Single replacements in a two-helix minibinder against S-adenosylmethionine decarboxylase

The target is S-adenosylmethionine decarboxylase from Micromonosporaceae, possibly a single domain of it. The binder is a 91-residue minibinder whose two helices, joined by a long loop, lie mainly against target helices.

Target sequence: MTTTTQHPGPGAEPDGRGVDGFGMELLLDLSGCNPDVITSAALLKAWTVTLADAIGMTRWGEPTIAHFGEGDLYGWTVIQLITTSNINVHAVEATGDAYINVFSCRGFDPDAATALSVEFFGATAHHARVIQRRSPGKES
Starting binder sequence: QRRLRRRIEFYLRFLPSLYKVFVDFFREVRRRNNDPDDDDPFPPPVDPDDPDPPPPPDDVRRLPRVFGEIIQRFVRRIARLYRKSRRDRRQ

This is the structural model for those sequences.
Amino acid sequence: MTTTTQHPGPGAEPDGRGVDGFGMELLLDLSGCNPDVITSAALLKAWTVTLADAIGMTRWGEPTIAHFGEGDLYGWTVIQLITTSNINVHAVEATGDAYINVFSCRGFDPDAATALSVEFFGATAHHARVIQRRSPGKES
Amino acid sequence: QRRLRRRIEFYLRFLPSLYKVFVDFFREVRRRNNDPDDDDPFPPPVDPDDPDPPPPPDDVRRLPRVFGEIIQRFVRRIARLYRKSRRDRRQ
């Protein structure tokens, strides 16, 4: 049965910073990152604290921090819970890339989060995508 | 103009938060160095089939310099945005 009503999702909250549905997610890929940052668990933790504060989010506990991977996958992963979901990064030491997620059921400024992260990591290039998150068939 | 001003104000509010993060981190590193039995709360995973991987590099002597470089990048970005804002007002 395909009679589930589609929400007018993208048009209902058009600025991309408001929440239409459950939440929103910033997907941010960085390249040319400063090796002194991405090889430091301490600075990566500092980034999660700083970003959470800058986008108005409250951290939930201390982050999970792990250093692992084989070959070109080796690097730090940091997972920081926030009261409205999470902030994550995996940095790849061999290539100088970093892969970031910011997921929240409360709206935030994704351009601010992007700009902060680019400057913190010293990245020379980036891709940013913003996705609204909604379970199928929940609204209406 | 308003978007540019908002970006400048965002970065200016951000600098005290960065400083606090640095100070708190420096205190934690000093605490760990003064307590030889203190373990890292997030130890690296142990793989019994792999020789011990090198420990995470956490060279505390480097961190003030690297953190200073991060702050300088933000300060330089604020200065560029401010100069752009001045040029736009004069035109």
């Amino acid at each position: 049965m395909t009679t589930t009503t589609q929400h007018p999702g993208p048009g209902a909250e058009p600025d991309g910073r408001g929440v239409d549905g459950f939440g929103m997610e910033l997907l941010l890929d960085l390249s040319g990152c400063n090796p002194d940052v991405i090889t430091s668990a301490a600075l990566l933790k500092a980034w999660t604290v700083t970003l959470a504060d800058a986008i108005g989010m409250t951290r939930w506990g201390e982050p999970t921090i792990a250093h692992f991977g084989e070959g070109d996958l080796y690097g730090w992963t940091v997972i920081q819970l926030i009261t409205t979901s999470n902030i994550n990064v995996h940095a790849v030491e061999a290539t100088g890339d970093a892969y970031i997620n910011v997921f929240s059921c409360r709206g935030f400024d994704p351009d601010a989060a992007t700009a902060l992260s680019v400057e913190f990591f010293g990245a020379t290039a980036h891709h940013a995508r913003v996705i609204q998150r909604r379970s199928p068939g929940k609204e209406s | 103009q308003r978007r540019l001003r908002r970006r400048i104000e965002f970065y200016l509010r951000f600098l005290p938060s960065l400083y606090k993060v640095f100070v708190d981190f420096f205190r934690e590193v000093r605490r760990r160095n003064n307590d030889p039995d203190d373990d890292d709360p997030f130890p690296p995973p142990v793989d019994p089939d792999d020789p011990d991987p090198p420990p995470p590099p956490d060279d505390v002597r480097r961190l003030p310099r690297v953190f200073g470089e991060i702050i300088q990048r933000f300060v330089r970005r604020i200065a560029r945005l401010y100069r752009k804002s001045r040029r736009d007002r004069r035109q």

On the binder's helix 1, F10 and F14 pack among target residues T50, A54, A112 and L116, while V21 meets A46 and V49 and F25 meets A42. On helix 2, L63, V66 and F67 gather around target L43, I70 touches V37 and F120, and F74 reaches L116, E119 and F120. Polar contacts add to this apolar core: binder R3 pairs with D111, S17 with D53, and R73 and R77 with E119. One binder residue, E69, sits near target D36, which carries the same charge. Both the structures and the verdicts here are computed, not measured: each effect on binding reflects how well a structure prediction model rates the interface. Each variant carries one replacement and is compared with the parent, the best design so far.

What happens to predicted binding with P53G, in the binder's long loop, where P53 has no steady contact with the target?

Predicted binding is essentially unchanged, and the parent stays. G53 is not placed with confidence. Since the proline touches nothing on the target, there is probably little contact to lose.

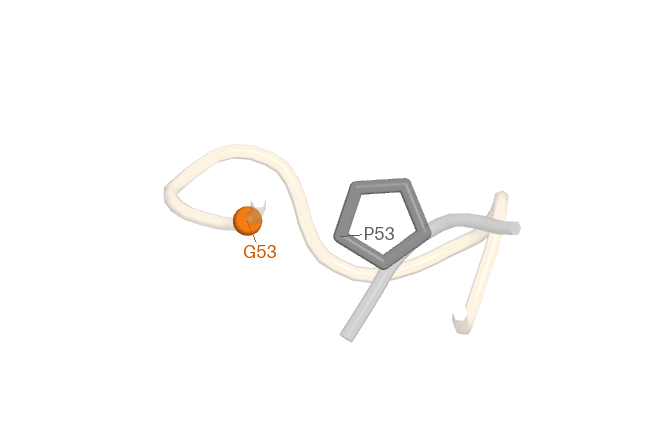
P53G, with the old side chain in gray and the new residue in orange, laid onto the parent's pose; no target residue is close enough to be drawn. Only one of the repeated predictions is pictured each time, with dashes for its possible hydrogen bonds; the text follows the consensus of the predictions, so the two can differ.

Next consider R73K on helix 2. The parent's R73 forms a salt bridge with target E119 and hydrogen-bonds to that residue's backbone. Does lysine serve as well?

By the score the two are about equal, so the parent keeps R73. The pose shifts, and K73 makes only slight contact with E119 and G122. Binder Y11 now packs on E119 and F67 on F120, while F10 loses A54. Lysine keeps the positive charge, and the contacts gained elsewhere may offset what is lost, though the contacts alone don't settle it.

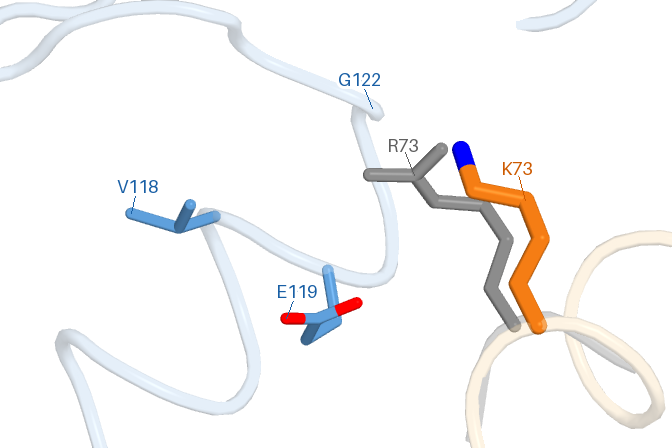
R73K beside target residues V118, E119 and G122.

On helix 1, F10 packs on target A54, A112 and L116. How does F10M fare?

The variant is predicted to bind much more tightly, and it becomes the parent. In a shifted pose, M10 packs on A112 and A115, binder Y11 also reaches A115, and F14 gains A112 and A115 while giving up T50. A slimmer, flexible apolar side chain probably suits this alanine-rich surface better than a rigid ring.

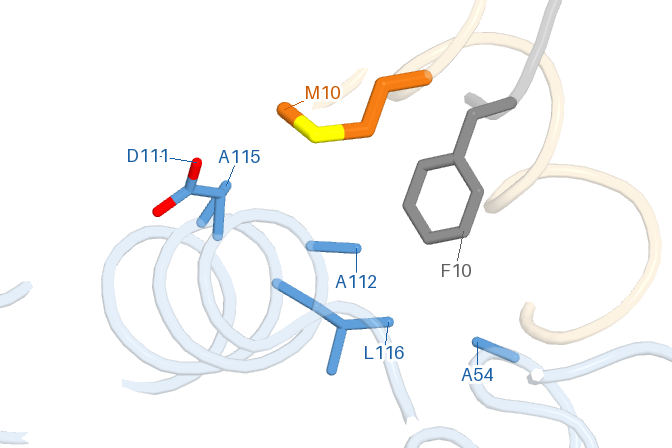
F10M beside target residues A54, D111, A112, A115 and L116.

In this M10 parent, L18 on helix 1 packs on target T50 and F120. What does L18Y, a larger side chain with a hydroxyl, do there?

It is predicted to bind far worse, so L18 stays. Y18 actually gains contacts, packing on T50, L116 and F120 and hydrogen-bonding to the backbone of L116, and S17 picks up A54. But F14 loses A54, I70 loses V37 and F74 loses L116. The likeliest reading is that the bulkier ring disturbs its neighbors' packing.

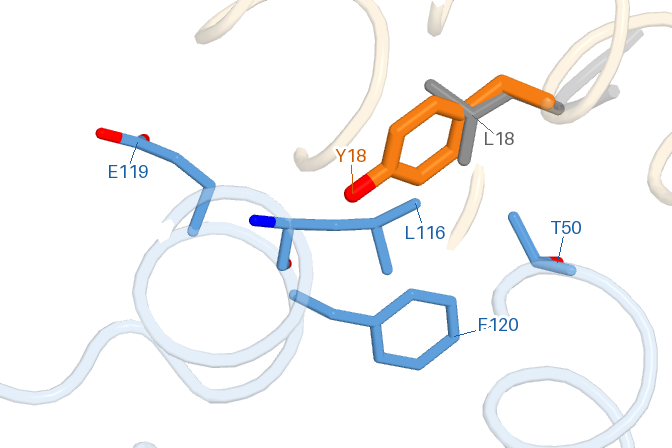
L18Y beside target residues T50, L116, E119 and F120.

F14, also on helix 1, now packs on target A54, A112, A115 and L116. Can the ring take a hydroxyl, as in F14Y?

Predicted binding is sharply reduced, and the parent is kept. Y14 has no reliable placement, so its contacts can't be read. One plausible cause is the cost of bringing a polar group into such apolar surroundings.

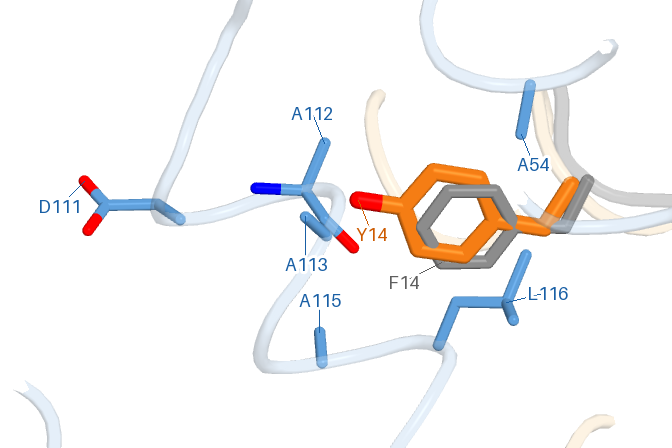
F14Y beside target residues A54, D111, A112, A113, A115 and L116.

V66 on helix 2 packs on target D36 and L43. V66T keeps nearly the same size and shape but swaps a methyl for a hydroxyl. Is that tolerated?

The variant is far inferior by the score, and V66 remains. The model doesn't settle T66 into a dependable position. With size almost constant, the added polarity is the natural suspect.

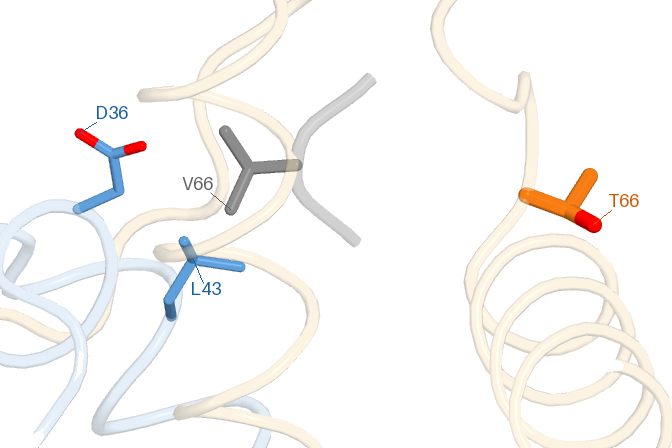
V66T, laid onto the parent's pose, beside target residues D36 and L43.

Back at position 10, M10 packs on target A112 and A115, and acidic residues lie nearby. Would a positive charge do better, as in M10K?

Predicted binding is much weaker, and methionine stays. K10 does form a salt bridge with target D109 and still packs on A112, but it loses A115. The new charge pair apparently doesn't repay the apolar contact given up.

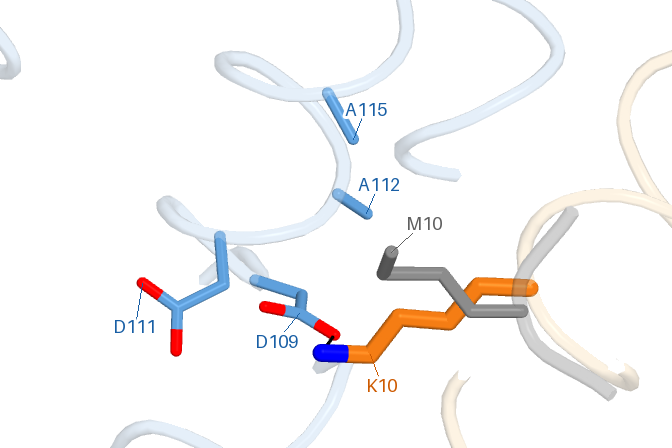
M10K beside target residues D109, D111, A112 and A115.

I70 on helix 2 packs on target V37 and F120. What follows from I70M, which exchanges a branched apolar side chain for a longer, more flexible one?

The variant is predicted to bind far more weakly, leaving the parent in place. M70 holds F120 but not V37, and binder F74 also loses F120. New contacts from D58 to S40 and from R62 to T39 don't make up for it. Methionine probably fills this spot less well than the compact, branched isoleucine.

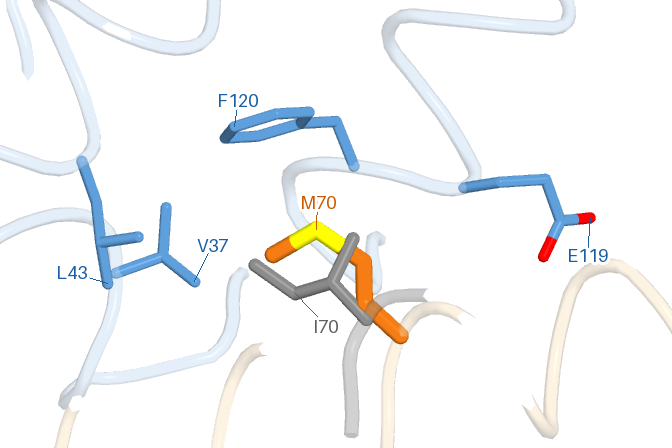
I70M beside target residues V37, L43, E119 and F120.

V21 on helix 1 packs on target A46, V49 and T50. How does the interface respond to V21E?

Predicted binding drops heavily, and V21 is retained. E21 can't be placed with confidence. Setting a negative charge against largely apolar side chains, with no positive partner evident, likely carries a cost.

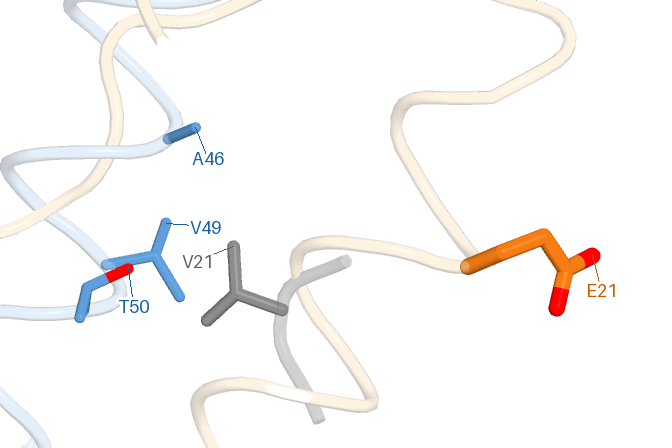
V21E, laid onto the parent's pose, beside target residues A46, V49 and T50.

Position 66 comes up again, where V66 packs on target D36 and L43. Does an amide side chain, V66N, fit there?

It is predicted to bind much worse than the parent, which stands. As with threonine at this position, the new side chain has no trustworthy pose. Both polar replacements are heavily penalized, which suggests the site calls for an apolar group next to L43.

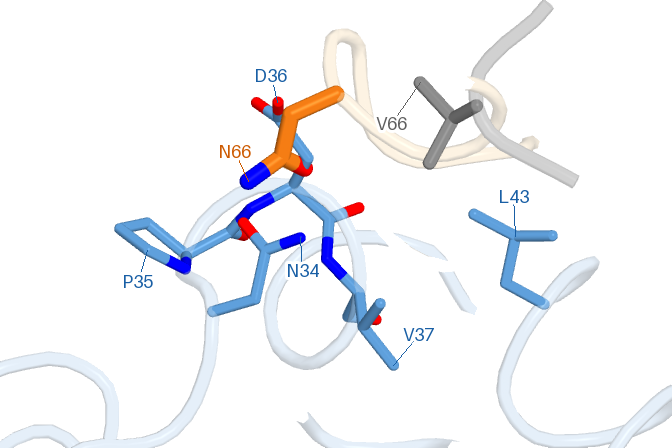
V66N, laid onto the parent's pose, beside target residues N34, P35, D36, V37 and L43.

At position 73, the parent's R73 hydrogen-bonds to the backbone of target E119. What if the side chain is apolar, as in R73I?

The variant is plainly inferior by the score, so arginine stays. I73 packs on E119, and binder Y11 gains a hydrogen bond to the same residue, but I70 loses V37. Isoleucine can neither make the arginine's hydrogen bond nor offer a positive charge to E119, which probably accounts for much of the loss.

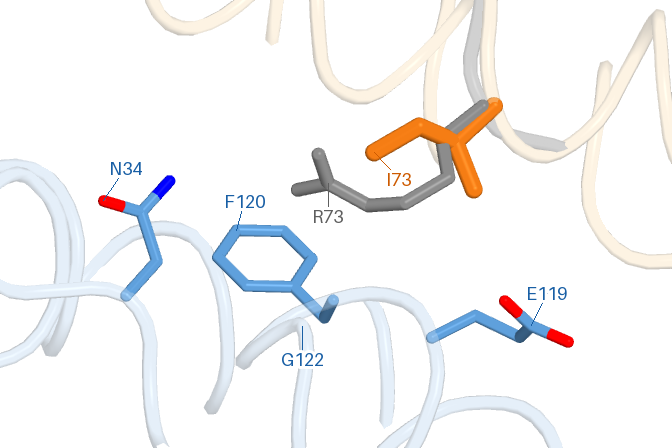
R73I beside target residues N34, E119, F120 and G122.

The same arginine, with its hydrogen bond to the E119 backbone, can also give way to an aromatic residue. How does R73Y compare?

Predicted binding is far weaker, and the parent is unchanged. Y73 has no confident placement. Tyrosine can hydrogen-bond but has no positive charge, and both uncharged residues at this position score below arginine, so the charge near E119 seems to matter.

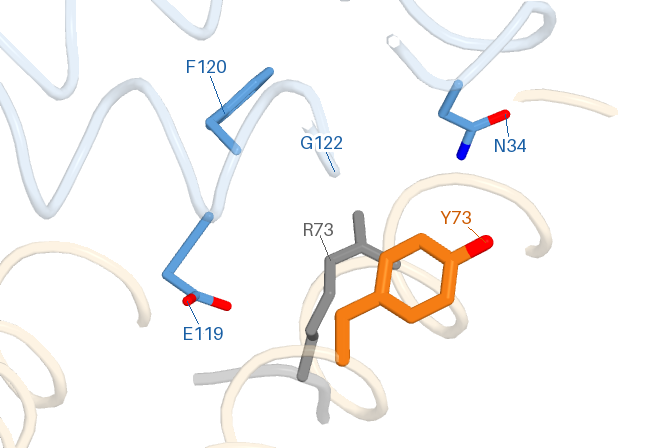
R73Y beside target residues N34, E119, F120 and G122.

Further along helix 2, R80 has no steady contact with the target. Does R80K, which keeps the positive charge, alter anything?

Predicted binding stays about the same, and R80 is kept. K80 makes no steady contact either, which fits a conservative change away from the working interface.

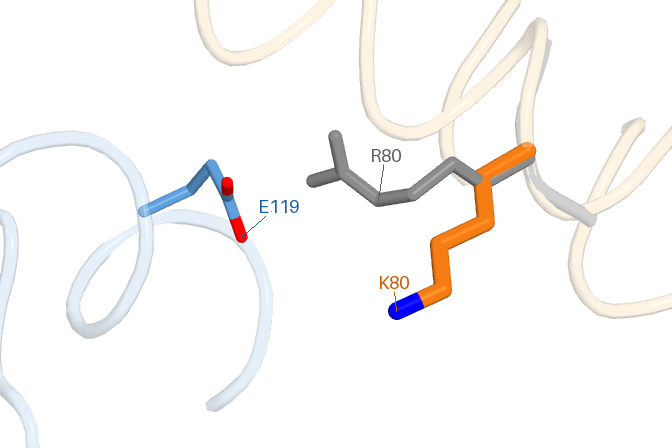
R80K beside target residue E119.

Near the start of helix 1, R6 likewise lacks a steady target contact. R6N removes its charge altogether. Is that felt?

The score barely moves, and the parent carries on with R6. N6 makes no steady contact, though binder D58 now packs on target S40. The charge at position 6 seems to contribute little to the predicted interface.

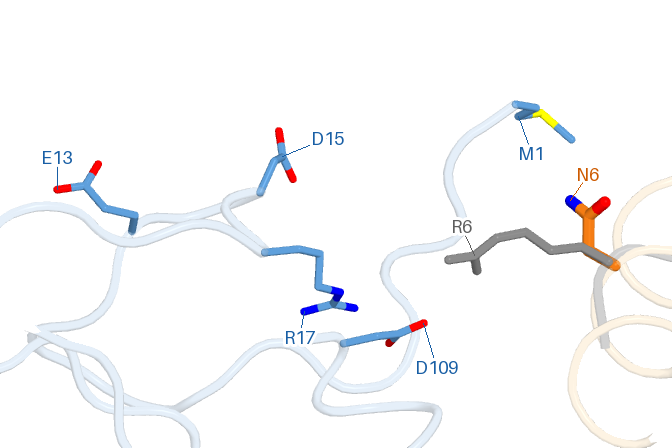
R6N beside target residues M1, E13, D15, R17 and D109.

F74 on helix 2 packs on target L116, E119 and F120. Could F74Y keep the ring and add useful hydrogen bonds?

The variant is predicted to bind far worse, and F74 stays. Y74 does hydrogen-bond to the backbones of L116 and F120 and still packs on L116 and E119. However, it no longer packs on F120, the pose shifts, M10 loses A115 and I70 loses V37. The polar gains seem not to cover the lost apolar packing.

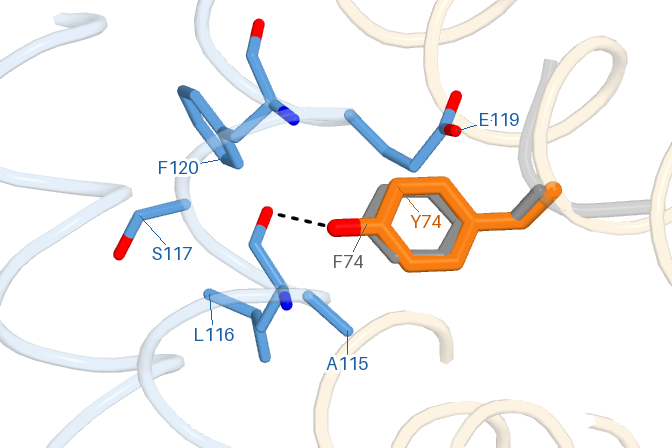
F74Y beside target residues A115, L116, S117, E119 and F120.

F67, on the same helix, packs on target L43, A46 and F120. Is a smaller apolar side chain enough, as in F67L?

Predicted binding is clearly reduced, so the parent holds. L67 keeps only F120. Elsewhere V21 loses V49 and T50 and I70 loses V37, while S17 gains T50, D58 gains S40 and R62 gains D36. Leucine is probably too small to span the surface the aromatic ring covers.

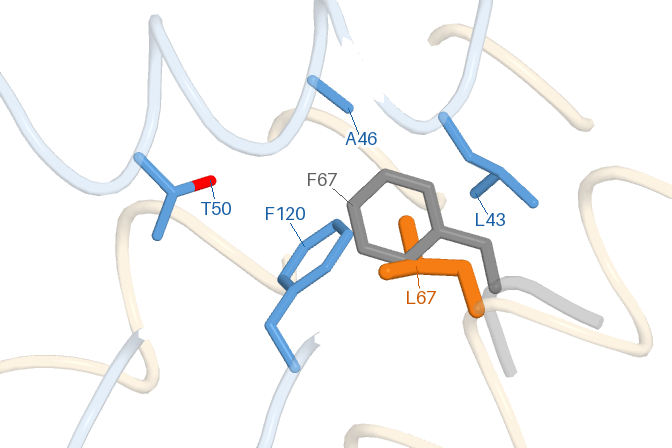
F67L beside target residues L43, A46, T50 and F120.

On helix 1, S17 hydrogen-bonds to target D53 and packs against it. S17I gives up that hydrogen bond for a larger apolar side chain. Which counts for more?

The isoleucine variant is predicted to bind better, by a clear margin, and becomes the parent. I17 packs on T50, D53 and A54. The extra apolar contact with T50 and A54 probably outweighs the lost hydrogen bond.

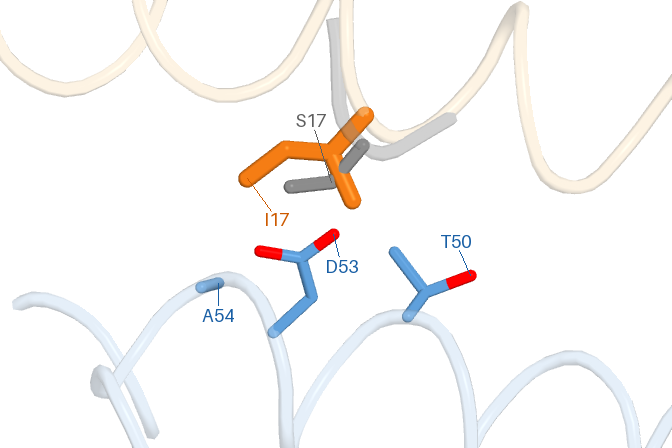
S17I beside target residues T50, D53 and A54.

With M10 and I17 both in the parent, F14 packs on target A54, A112, A115 and L116. Can a branched aliphatic residue replace the ring, as in F14I?

Predicted binding is plainly weaker, and F14 is kept. I14 holds A112 and L116 but loses A54 and A115. The pose shifts: M10 gains D111, R13 pairs with D109 and L18 gains L116, while I70 loses V37, F74 loses F120 and R77 loses its packing on E119. The smaller side chain likely leaves part of the site unfilled.

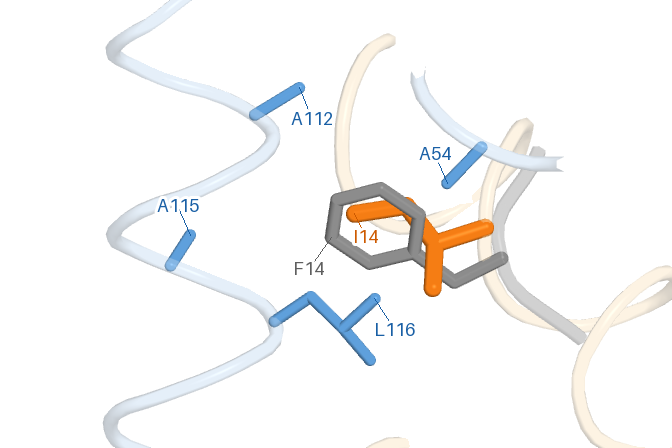
F14I beside target residues A54, A112, A115 and L116.

The best design overall is therefore the starting binder with F10M and S17I, and it is predicted to bind far better than the start.

Final binder sequence: QRRLRRRIEMYLRFLPILYKVFVDFFREVRRRNNDPDDDDPFPPPVDPDDPDPPPPPDDVRRLPRVFGEIIQRFVRRIARLYRKSRRDRRQ

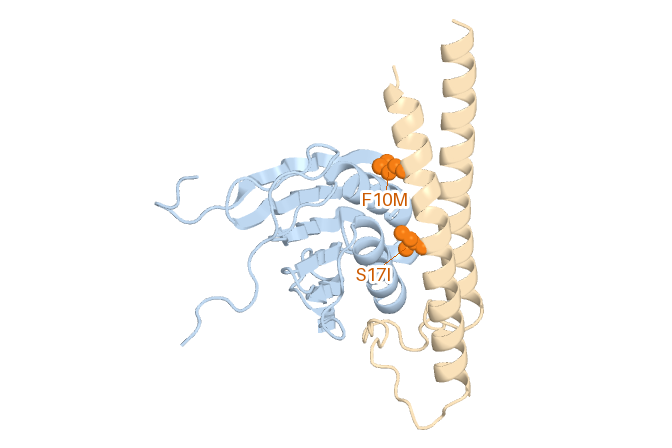
The whole final complex, with the target in pale blue, the binder in pale orange, and the side chains that differ from the start as orange spheres.

What does this target want from a binder? The predictions favor an apolar core carried by two helices. On helix 1, position 10 does best with methionine: phenylalanine scores much lower, and lysine loses heavily despite its salt bridge. Position 14 favors phenylalanine, since both a hydroxyl on the ring and a smaller isoleucine cost binding. Position 17 favors isoleucine over serine, position 18 leucine over tyrosine, and position 21 valine over glutamate.

On helix 2, position 66 favors valine over threonine or asparagine, position 67 phenylalanine over leucine, position 70 isoleucine over methionine, and position 74 phenylalanine over tyrosine. Position 73 favors a positive charge near target E119. Lysine matches arginine there, but that comparison predates M10 and I17, so it may not carry over.

The main thing to avoid is polarity or charge within the apolar core, even when it brings a new hydrogen bond or salt bridge, as L18Y, F74Y and M10K show. Size matters too, and in both directions: F67L and F14I appear to fill too little, while L18Y seems to crowd its neighbors. Positions 6, 53 and 80, which lack steady target contacts, tolerate the replacements tried, so they offer little predicted gain but some freedom. Other contacts in the final model, such as K20 with D53, R62 with D36 and R77 with E119, look favorable but are untested by replacement. Whether any of these designs binds in reality remains unknown.